# Editing a nanobody against a heavy-metal-associated domain

The target was a bacterial heavy-metal-associated domain-containing protein: MKKNLLILILFFSSVFSQDSNLEVEKDQLVVEVSGMVCAMCAFGIQEGLSELSFLNEKAYKDDGINIDLDTQMIYIPIDLSKKIDEWEAIQIINDAGYDTVAIYTNFDGNKIEKKTIPKLVG

The starting nanobody, numbered sequentially along its chain: QVQLQESGGGSVQAGGSLRLSCVASGSDFSKLSFDWYRQAPGKQRELVAGISSLGITGYGDFVKGRFTISRDNAKNTVYLQMDSLKPEDTAVYYCAAFPPRGPRPEDIYWGHGTQVTVSS

Co-folded model of the target and the binder:
């Protein structure tokens, strides 16, 4: 009689996702990342994201791109009159060296929608 | 204003251990995040480890489980436990303190650094 012992192994970050009271505005793109604990690294991400084709330039000038290192969230002000290419934002963050975990939007103003970003596991 | 004092640096043989301390004063320690950086001569400053105000940790790729960052809010101190040290770890190690939400370059306080030397 063979007994298969299945061990659940957590391979990635020791940080579990928090189910917080996340607020997402209609004109916001919120990106969840992992491993963003470095202050100087966050500055590089902000600089890259300031070049987004769909950035809300007025909101950016007023409030910038807010990064929360405790919740691992990036709050990007977007211009809804433009085409919102979420992959442009993901590319910039990945090029800065960080994994994207999820994207949150609220384009209708009625429901926060979450898109989990798949990763290739070898 | 935040003032940071690193200690615990020194010379050690390869395979040895050191524990660095960063004591912070002048602000509410429990609301700050901390990074350890290192810089060897002629090289760019690089992240070693970071710990958020909520205790979330992260490490530079080169650490590979050899270093552990921790914090003790009662003692206003951040630690870097450095095990299995290699000559490549020789550098000045800097503590940095900053607010975790919306940090700007001018919001970062830097320590003066402590030398770590690992001989083969």
């Amino acid at each position: 009689m063979k007994k298969n012992l299945l061990i659940l192994i957590l391979f990635f970050s020791s940080v579990f996702s928090q189910d917080s009271n996340l607020e997402v505005e209609k004109d916001q793109l919120v990106v969840e990342v992992s491993g963003m604990v470095c202050a100087m690294c966050a500055f590089g991400i902000q600089e890259g994201l300031s070049e987004l084709s769909f950035l809300n330039e007025k909101a950016y000038k007023d409030d910038g791109i807010n990064i929360d290192l405790d919740t691992q969230m990036i709050y990007i002000p977007i211009d809804l009159s433009k085409k919102i290419d979420e992959w442009e934002a993901i590319q910039i963050i990945n090029d800065a060296g960080y994994d994207t975990v999820a994207i949150y939007t609220n384009f209708d103003g009625n429901k926060i929608e979450k898109k989990t970003i798949p990763k290739l596991v070898g | 204003q935040v003032q940071l004092q690193e200690s615990g640096g020194g010379s050690v043989q390869a395979g040895g251990s050191l524990r660095l301390s960063c004591v912070a004063s002048g602000s509410d320690f429990s609301k700050l995040s901390f990074d350890w950086y290192r810089q060897a001569p002629g090289k760019q400053r690089e992240l070693v480890a970071g710990i958020s105000s909520l205790g979330i940790t992260g490490y530079g790729d080169f650490v590979k489980g050899r270093f552990t960052i921790s914090r003790d809010n009662a003692k206003n101190t951040v630690y870097l436990q450095m095990d299995s040290l290699k000559p490549e770890d020789t550098a000045v190690y800097y503590c940095a303190a900053f607010p975790p939400r919306g940090p700007r370059p001018e919001d970062i306080y830097w320590g003066h650094g402590t030398q770590v030397t690992v001989s083969s």

All structures and binding changes here were predicted by a computer model, not measured.

## Round 1: S52G and L54R

Once S52G and L54R were introduced in CDR2, the nanobody became a tighter binder in the prediction. Its Ser52 had hydrogen-bonded to the target's Asp70, which Gly52 only grazed. Arg54 lay against Asp70 as Leu54 had, and the binder's Ile56 picked up the target's Gln72. A positive side chain may suit an acidic neighbor better than leucine does, though no salt bridge appeared and neither edit was tested alone. This variant became the reference.

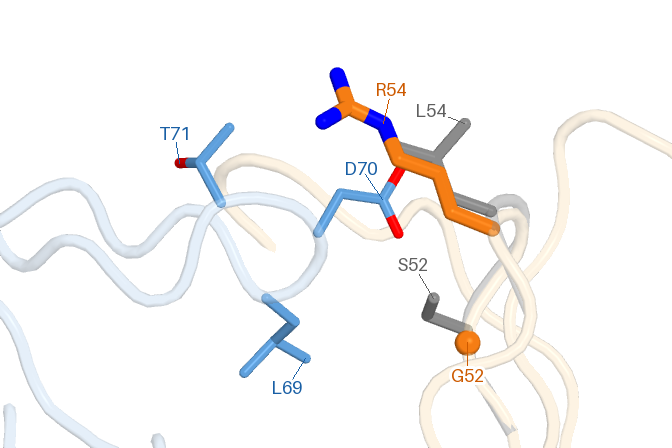
S52G and L54R beside the target's Leu69, Asp70 and Thr71, with old side chains in gray, new ones in orange and target residues in blue. In every panel, a dashed line is a polar contact in that particular model; only those that persist from model to model count as bonds in the text.

## Round 2: D35T and G52A

The model next took on D35T and G52A, which appeared to impair binding severely. The binder's Asp35, in CDR1, had hydrogen-bonded to the backbone of the target's Ala39, while Gly52 made little contact. The variant had no reliable pose. Threonine may be too short to replace aspartate here, but the alanine could also have contributed.

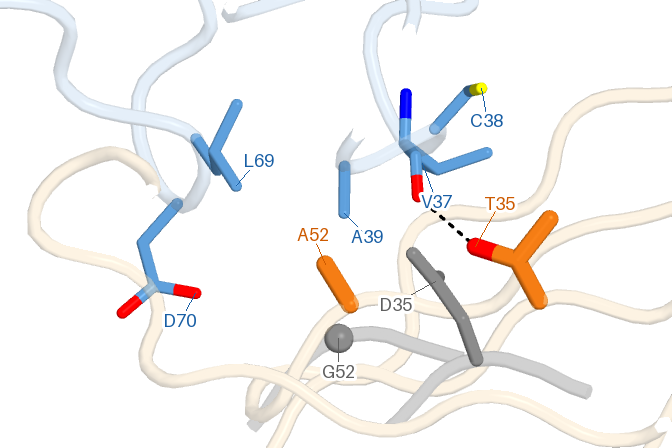
D35T and G52A near the target's Val37, Cys38, Ala39, Leu69 and Asp70.

## Round 3: D35I and P100G

The D35I and P100G variant was one to drop, with far weaker predicted binding. The model could not place it with confidence. Isoleucine's side chain cannot make Asp35's hydrogen bond. In CDR3, Pro100 had rested on the target's Asp70 and formed a backbone-to-backbone hydrogen bond with Leu69, and glycine would loosen that stretch. Either edit could explain the loss.

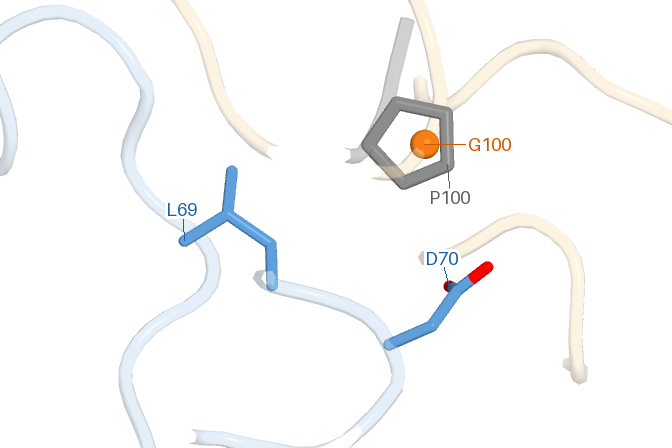
P100G laid onto the reference's pose, with the target's Leu69 and Asp70.

## Round 4: S53N and R54N

For S53N with R54N, predicted binding held steady. The binder's Ser53 had hydrogen-bonded to the target's Asp70 through both backbone and side chain, whereas Asn53 hardly reached it. Asn54, however, made a hydrogen bond to Asp70's backbone that Arg54 had not. The loss and gain may have canceled, and the reference stayed unchanged.

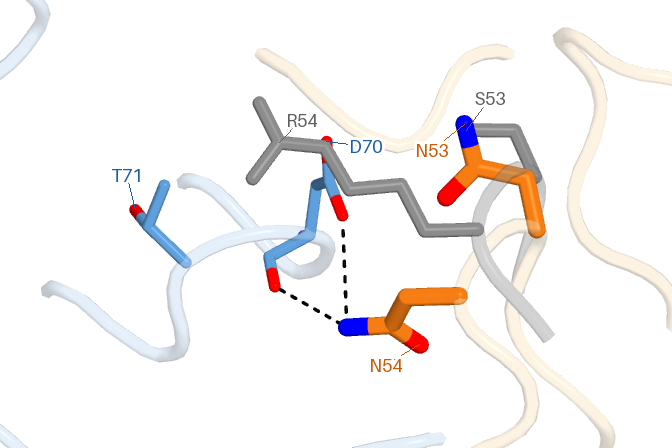
S53N and R54N beside the target's Asp70 and Thr71.

## Round 5: S53Q and T57S

Together, S53Q and T57S appeared detrimental to predicted binding. No dependable pose emerged. The binder's Thr57 had only brushed the target's Val37, so suspicion falls more on position 53, where a long glutamine might not reproduce serine's close hydrogen bonds to Asp70. The pair was set aside.

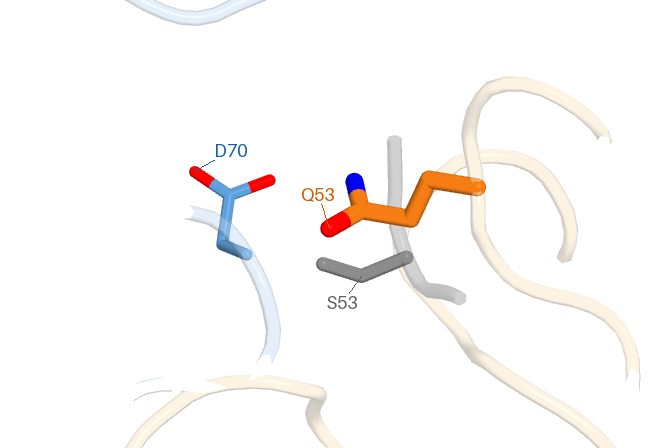
S53Q next to the target's Asp70.

## Round 6: R54K

With R54K in place, the nanobody was predicted to bind neither more tightly nor more weakly. Lys54 leaned on the target's Asp70 just as arginine had, and the backbone of the binder's Gly102 gained a hydrogen bond to the target's Asn66. The two long, positive side chains seemed interchangeable, and the reference kept Arg54.

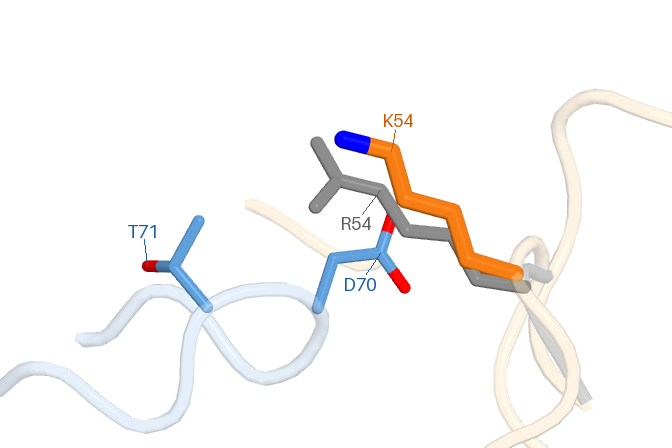
R54K beside the target's Asp70 and Thr71.

## Round 7: P100L

Modeled on its own, P100L appeared to weaken binding greatly. The variant found no trustworthy pose to replace the one in which Pro100 met the target's Leu69 and Asp70. Leucine is also hydrophobic but lacks the ring that restrains the backbone. With flexible glycine also part of an earlier loss, proline probably held CDR3 in shape for its bond to Leu69.

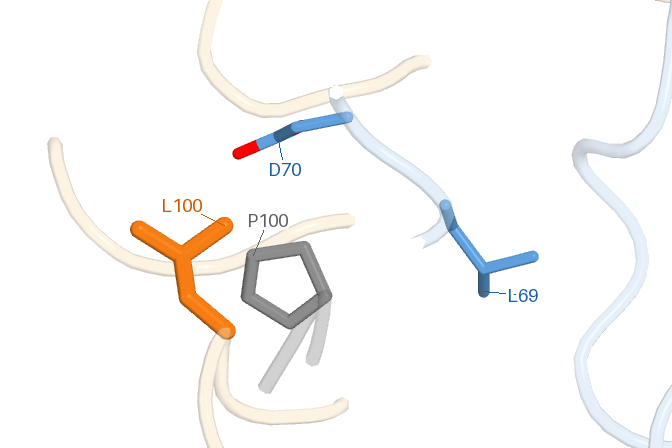
P100L laid onto the reference's pose, with the target's Leu69 and Asp70.

## Round 8: G50S

The G50S variant was a discard, predicted to bind far worse. The binder's Gly50, in CDR2, had made only glancing contact with the target's Val37, and the serine version could not be placed reliably. So faint a contact does not explain the loss, but there may be no room for a side chain here.

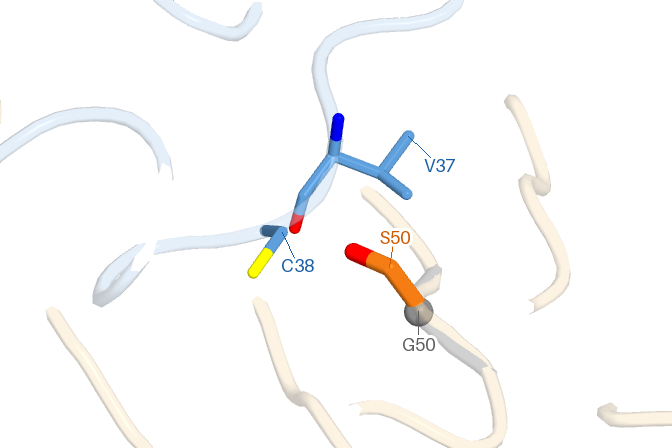
G50S laid onto the reference's pose, near the target's Val37 and Cys38.

## Round 9: P105T

For P105T, predicted binding was much lower. Pro105, in CDR3, had sat against Phe43 on the target's helix, and the variant's pose was uncertain. Proline rings stack well on aromatic faces and stiffen loops, so threonine may have cost both packing and shape. The reference kept its proline.

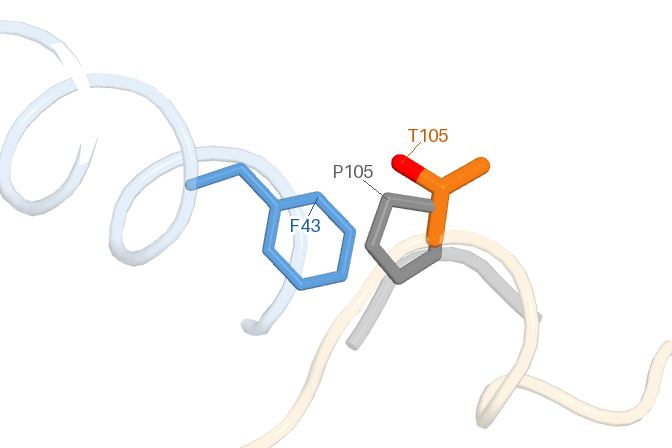
P105T next to the target's Phe43.

## Round 10: G102N

G102N, in CDR3, appeared beneficial to binding in the model. Gly102 had shared a backbone-to-backbone hydrogen bond with Ile67 on a strand of the target. Asn102 kept it, added a side-chain bond to the same residue's backbone, and both touched and hydrogen-bonded to the target's Asn66. An amide can donate and accept hydrogen bonds, which likely suited this exposed strand. The variant became the reference.

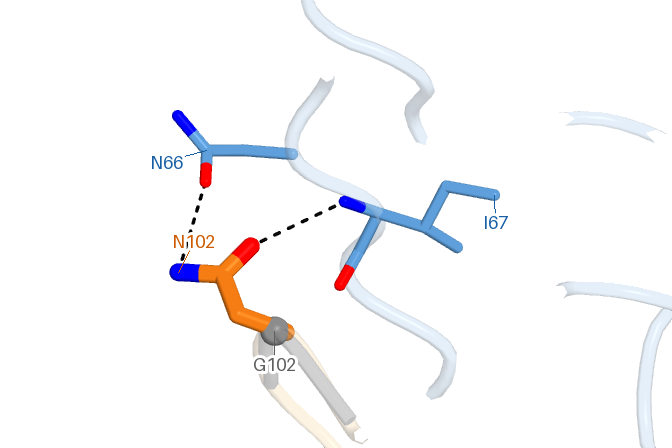
G102N beside the target's Asn66 and Ile67.

## Round 11: D35E and I56L

Once D35E and I56L were introduced, the nanobody became a far weaker binder in the prediction. Glu35 contacted the target's Cys38 and Ala39 and hydrogen-bonded to both backbones, where Asp35 had bonded only to Ala39. Leu56 kept Ile56's contact with the target's Gln72 and added Val37.

Meanwhile, the binder's framework Tyr37 lost a hydrogen bond to the backbone of the target's Met40. The longer glutamate may have nudged the partners apart, but the contacts do not clearly account for so large a drop. Neither edit was kept.

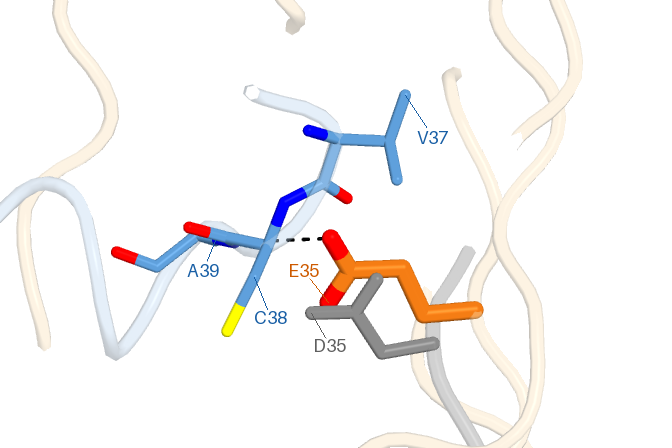
D35E near the target's Val37, Cys38 and Ala39.

## Round 12: N102I

The next edit modeled was N102I, and it appeared to impair binding sharply. Ile102 retained the backbone pairing with the target's Ile67 but lost asparagine's side-chain bonds and its contact with Asn66. It lay instead against the target's Ala39 and Leu69, its backbone bonding to Gln46. The binder's Arg101 reached the target's Tyr75, while Ile56 left Gln72. Isoleucine's branching near the backbone may have distorted the loop, so Asn102 stayed.

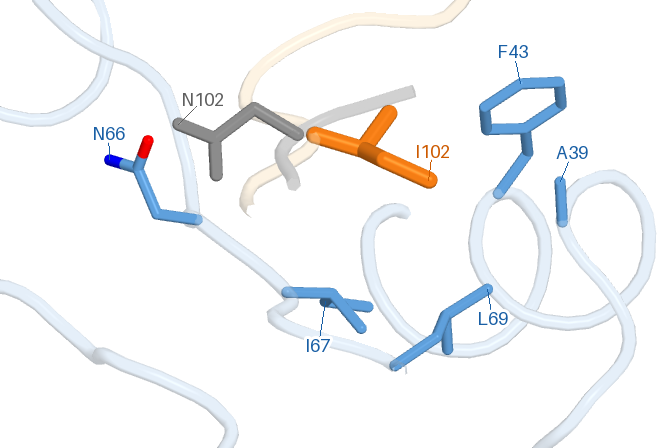
N102I among the target's Ala39, Phe43, Asn66, Ile67 and Leu69.

## Round 13: G50M

The G50M variant was another to drop, with much poorer predicted binding. Methionine might in principle pack well against the target's Val37, which Gly50 just skimmed, but no convincing pose was found. Since small, polar serine and long, hydrophobic methionine both fared badly, lack of space seemed the likeliest cause.

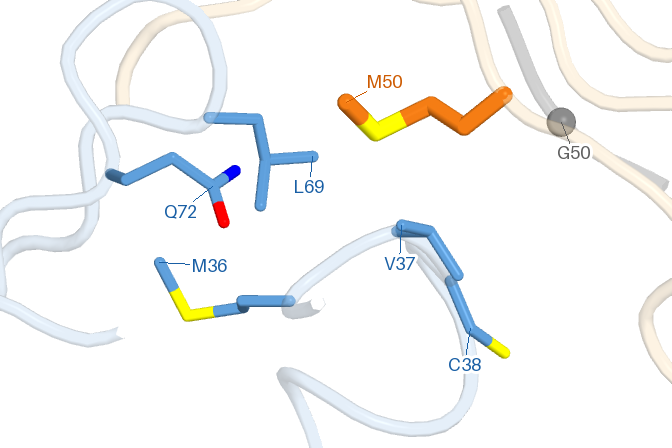
G50M near the target's Met36, Val37, Cys38, Leu69 and Gln72.

## Round 14: R54N and N102Y

For R54N with N102Y, predicted binding was higher. Tyr102 gave up asparagine's side-chain hydrogen bonds but kept the backbone pairing with the target's Ile67, and it spread across Asn66, Ile67, Asp68 and Tyr75. In CDR2, Asn54 stayed against the target's Asp70 and added a bond to its backbone, while Ile56 lost Gln72.

A flat ring plausibly covers the target's strands better than a small amide, although the gain cannot be assigned to one edit. Both were carried into the new reference.

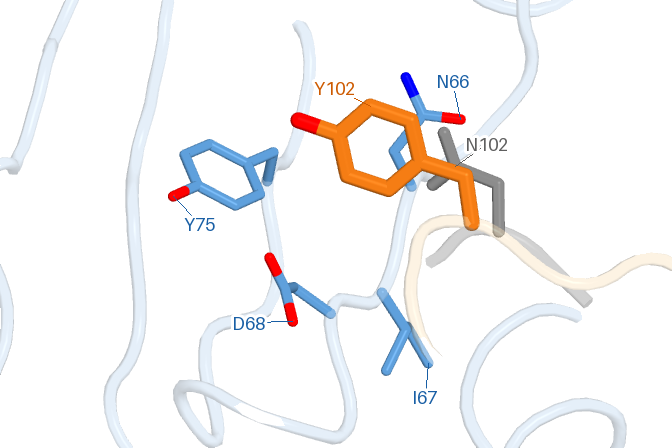
N102Y beside the target's Asn66, Ile67, Asp68 and Tyr75.

## Round 15: N54S and Y102S

N54S and Y102S together appeared harmful to predicted binding. Ser102 hydrogen-bonded to the target's Asn66 and Ile67 but lost tyrosine's broad packing, and Ser54 scarcely reached Asp70. The binder's Ser53 regained a backbone bond to Asp70, and Ile56 returned to the target's Gln72. These additions apparently could not make up for two smaller side chains, and the reference stood.

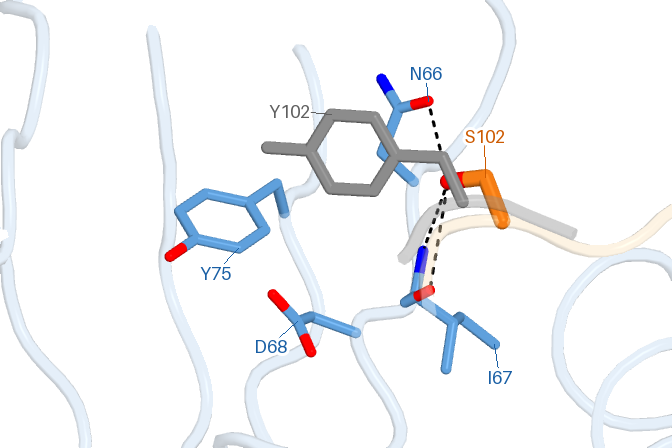
Y102S beside the target's Asn66, Ile67, Asp68 and Tyr75.

## Round 16: G52T and N54R

With G52T and N54R introduced, the nanobody was predicted to bind about as well as before. Gly52 had no lasting contact, whereas Thr52 nestled against the target's Val37 and Leu69 and hydrogen-bonded to Asp70. Arg54 still lay on Asp70, now bonding through its own backbone.

The binder's Ser53 also gained a backbone bond to Asp70 and Ile56 met Gln72, but Tyr102 lost touch with the target's Asp68. Position 52 could evidently hold a side chain, yet the extra contacts brought no net gain and the reference remained.

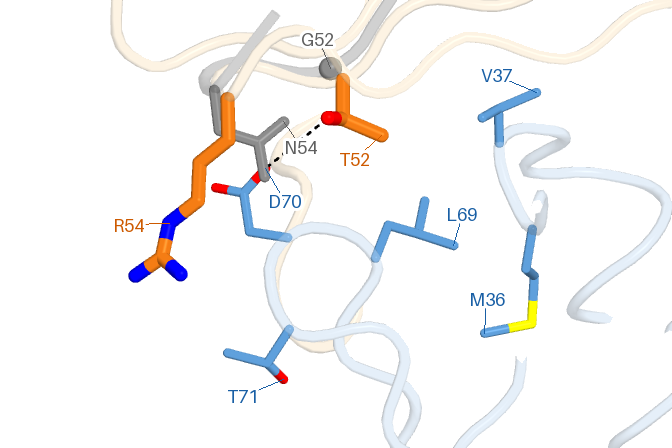
G52T and N54R near the target's Met36, Val37, Leu69, Asp70 and Thr71.

## Round 17: R101E and P105Y

When R101E and P105Y were modeled, they appeared to impair binding greatly. The binder's Arg101 had rested on the target's Asp68, with which it formed a salt bridge in the starting design, and Glu101 put a like charge beside that acid. Tyr105 kept proline's contact with the target's Phe43 and reached Met40, while the framework's Trp110 lost Met40 and Asp35 gained Cys38. Charge repulsion is a natural explanation, but losing proline had already proved costly in the model. Both edits were left out.

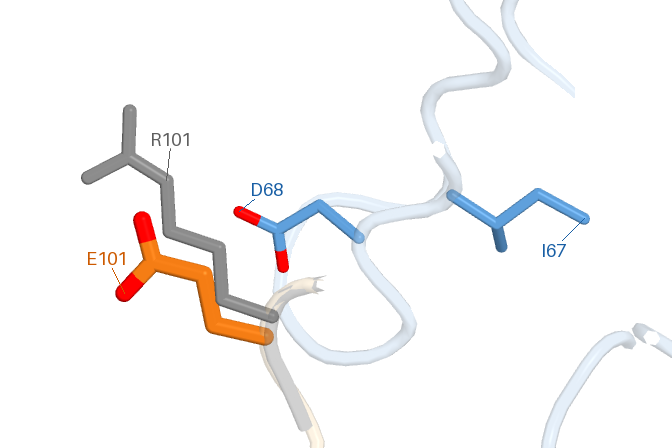
R101E beside the target's Ile67 and Asp68.

## The final design

The best design came from round 14 and differed from the start by S52G, L54N and G102Y. It was predicted to bind far better than the starting nanobody, though its modeled interface was only moderately certain.

Its sequence: QVQLQESGGGSVQAGGSLRLSCVASGSDFSKLSFDWYRQAPGKQRELVAGIGSNGITGYGDFVKGRFTISRDNAKNTVYLQMDSLKPEDTAVYYCAAFPPRYPRPEDIYWGHGTQVTVSS

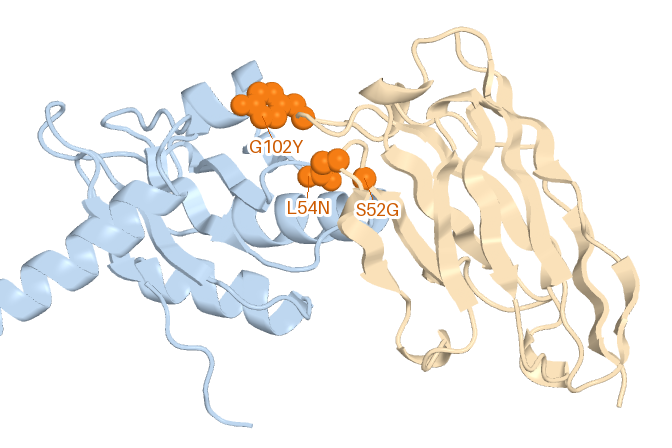
The final complex, with the target in pale blue, the binder in pale orange and the side chains that differ from the start as orange spheres.

## What this target wants from a binder

The predictions favored a CDR3 that paired its backbone with the target's Ile67 and Leu69, through binder positions 102 and 100. Position 100 did best as proline. At 102, asparagine improved on glycine, and tyrosine, covering the target's Asn66 to Asp68 and Tyr75, featured in the best design. Isoleucine fared poorly there, as did serine in a paired edit. Arg101 complemented the target's Asp68, where an acid looks best avoided.

The target's helix and the adjoining Cys38 were met mostly by rings and hydrophobic side chains. The binder's Pro103, Pro105 and Ile108 gathered around Phe43, and Phe98 covered Ala39 and Leu69. From the framework, Tyr37, Leu47 and Trp110 covered Cys38 and Met40. The predictions favored keeping Pro105, along with Asp35 and its bond to Ala39's backbone, although every replacement of Asp35 came with a second edit.

Around the target's Asp70, the model favored hydrogen-bonding partners, with serine at binder position 53 and asparagine, arginine or lysine at 54. Position 52 accepted glycine or threonine. Position 50 was best left as glycine, since both side chains tried there sharply lowered predicted binding.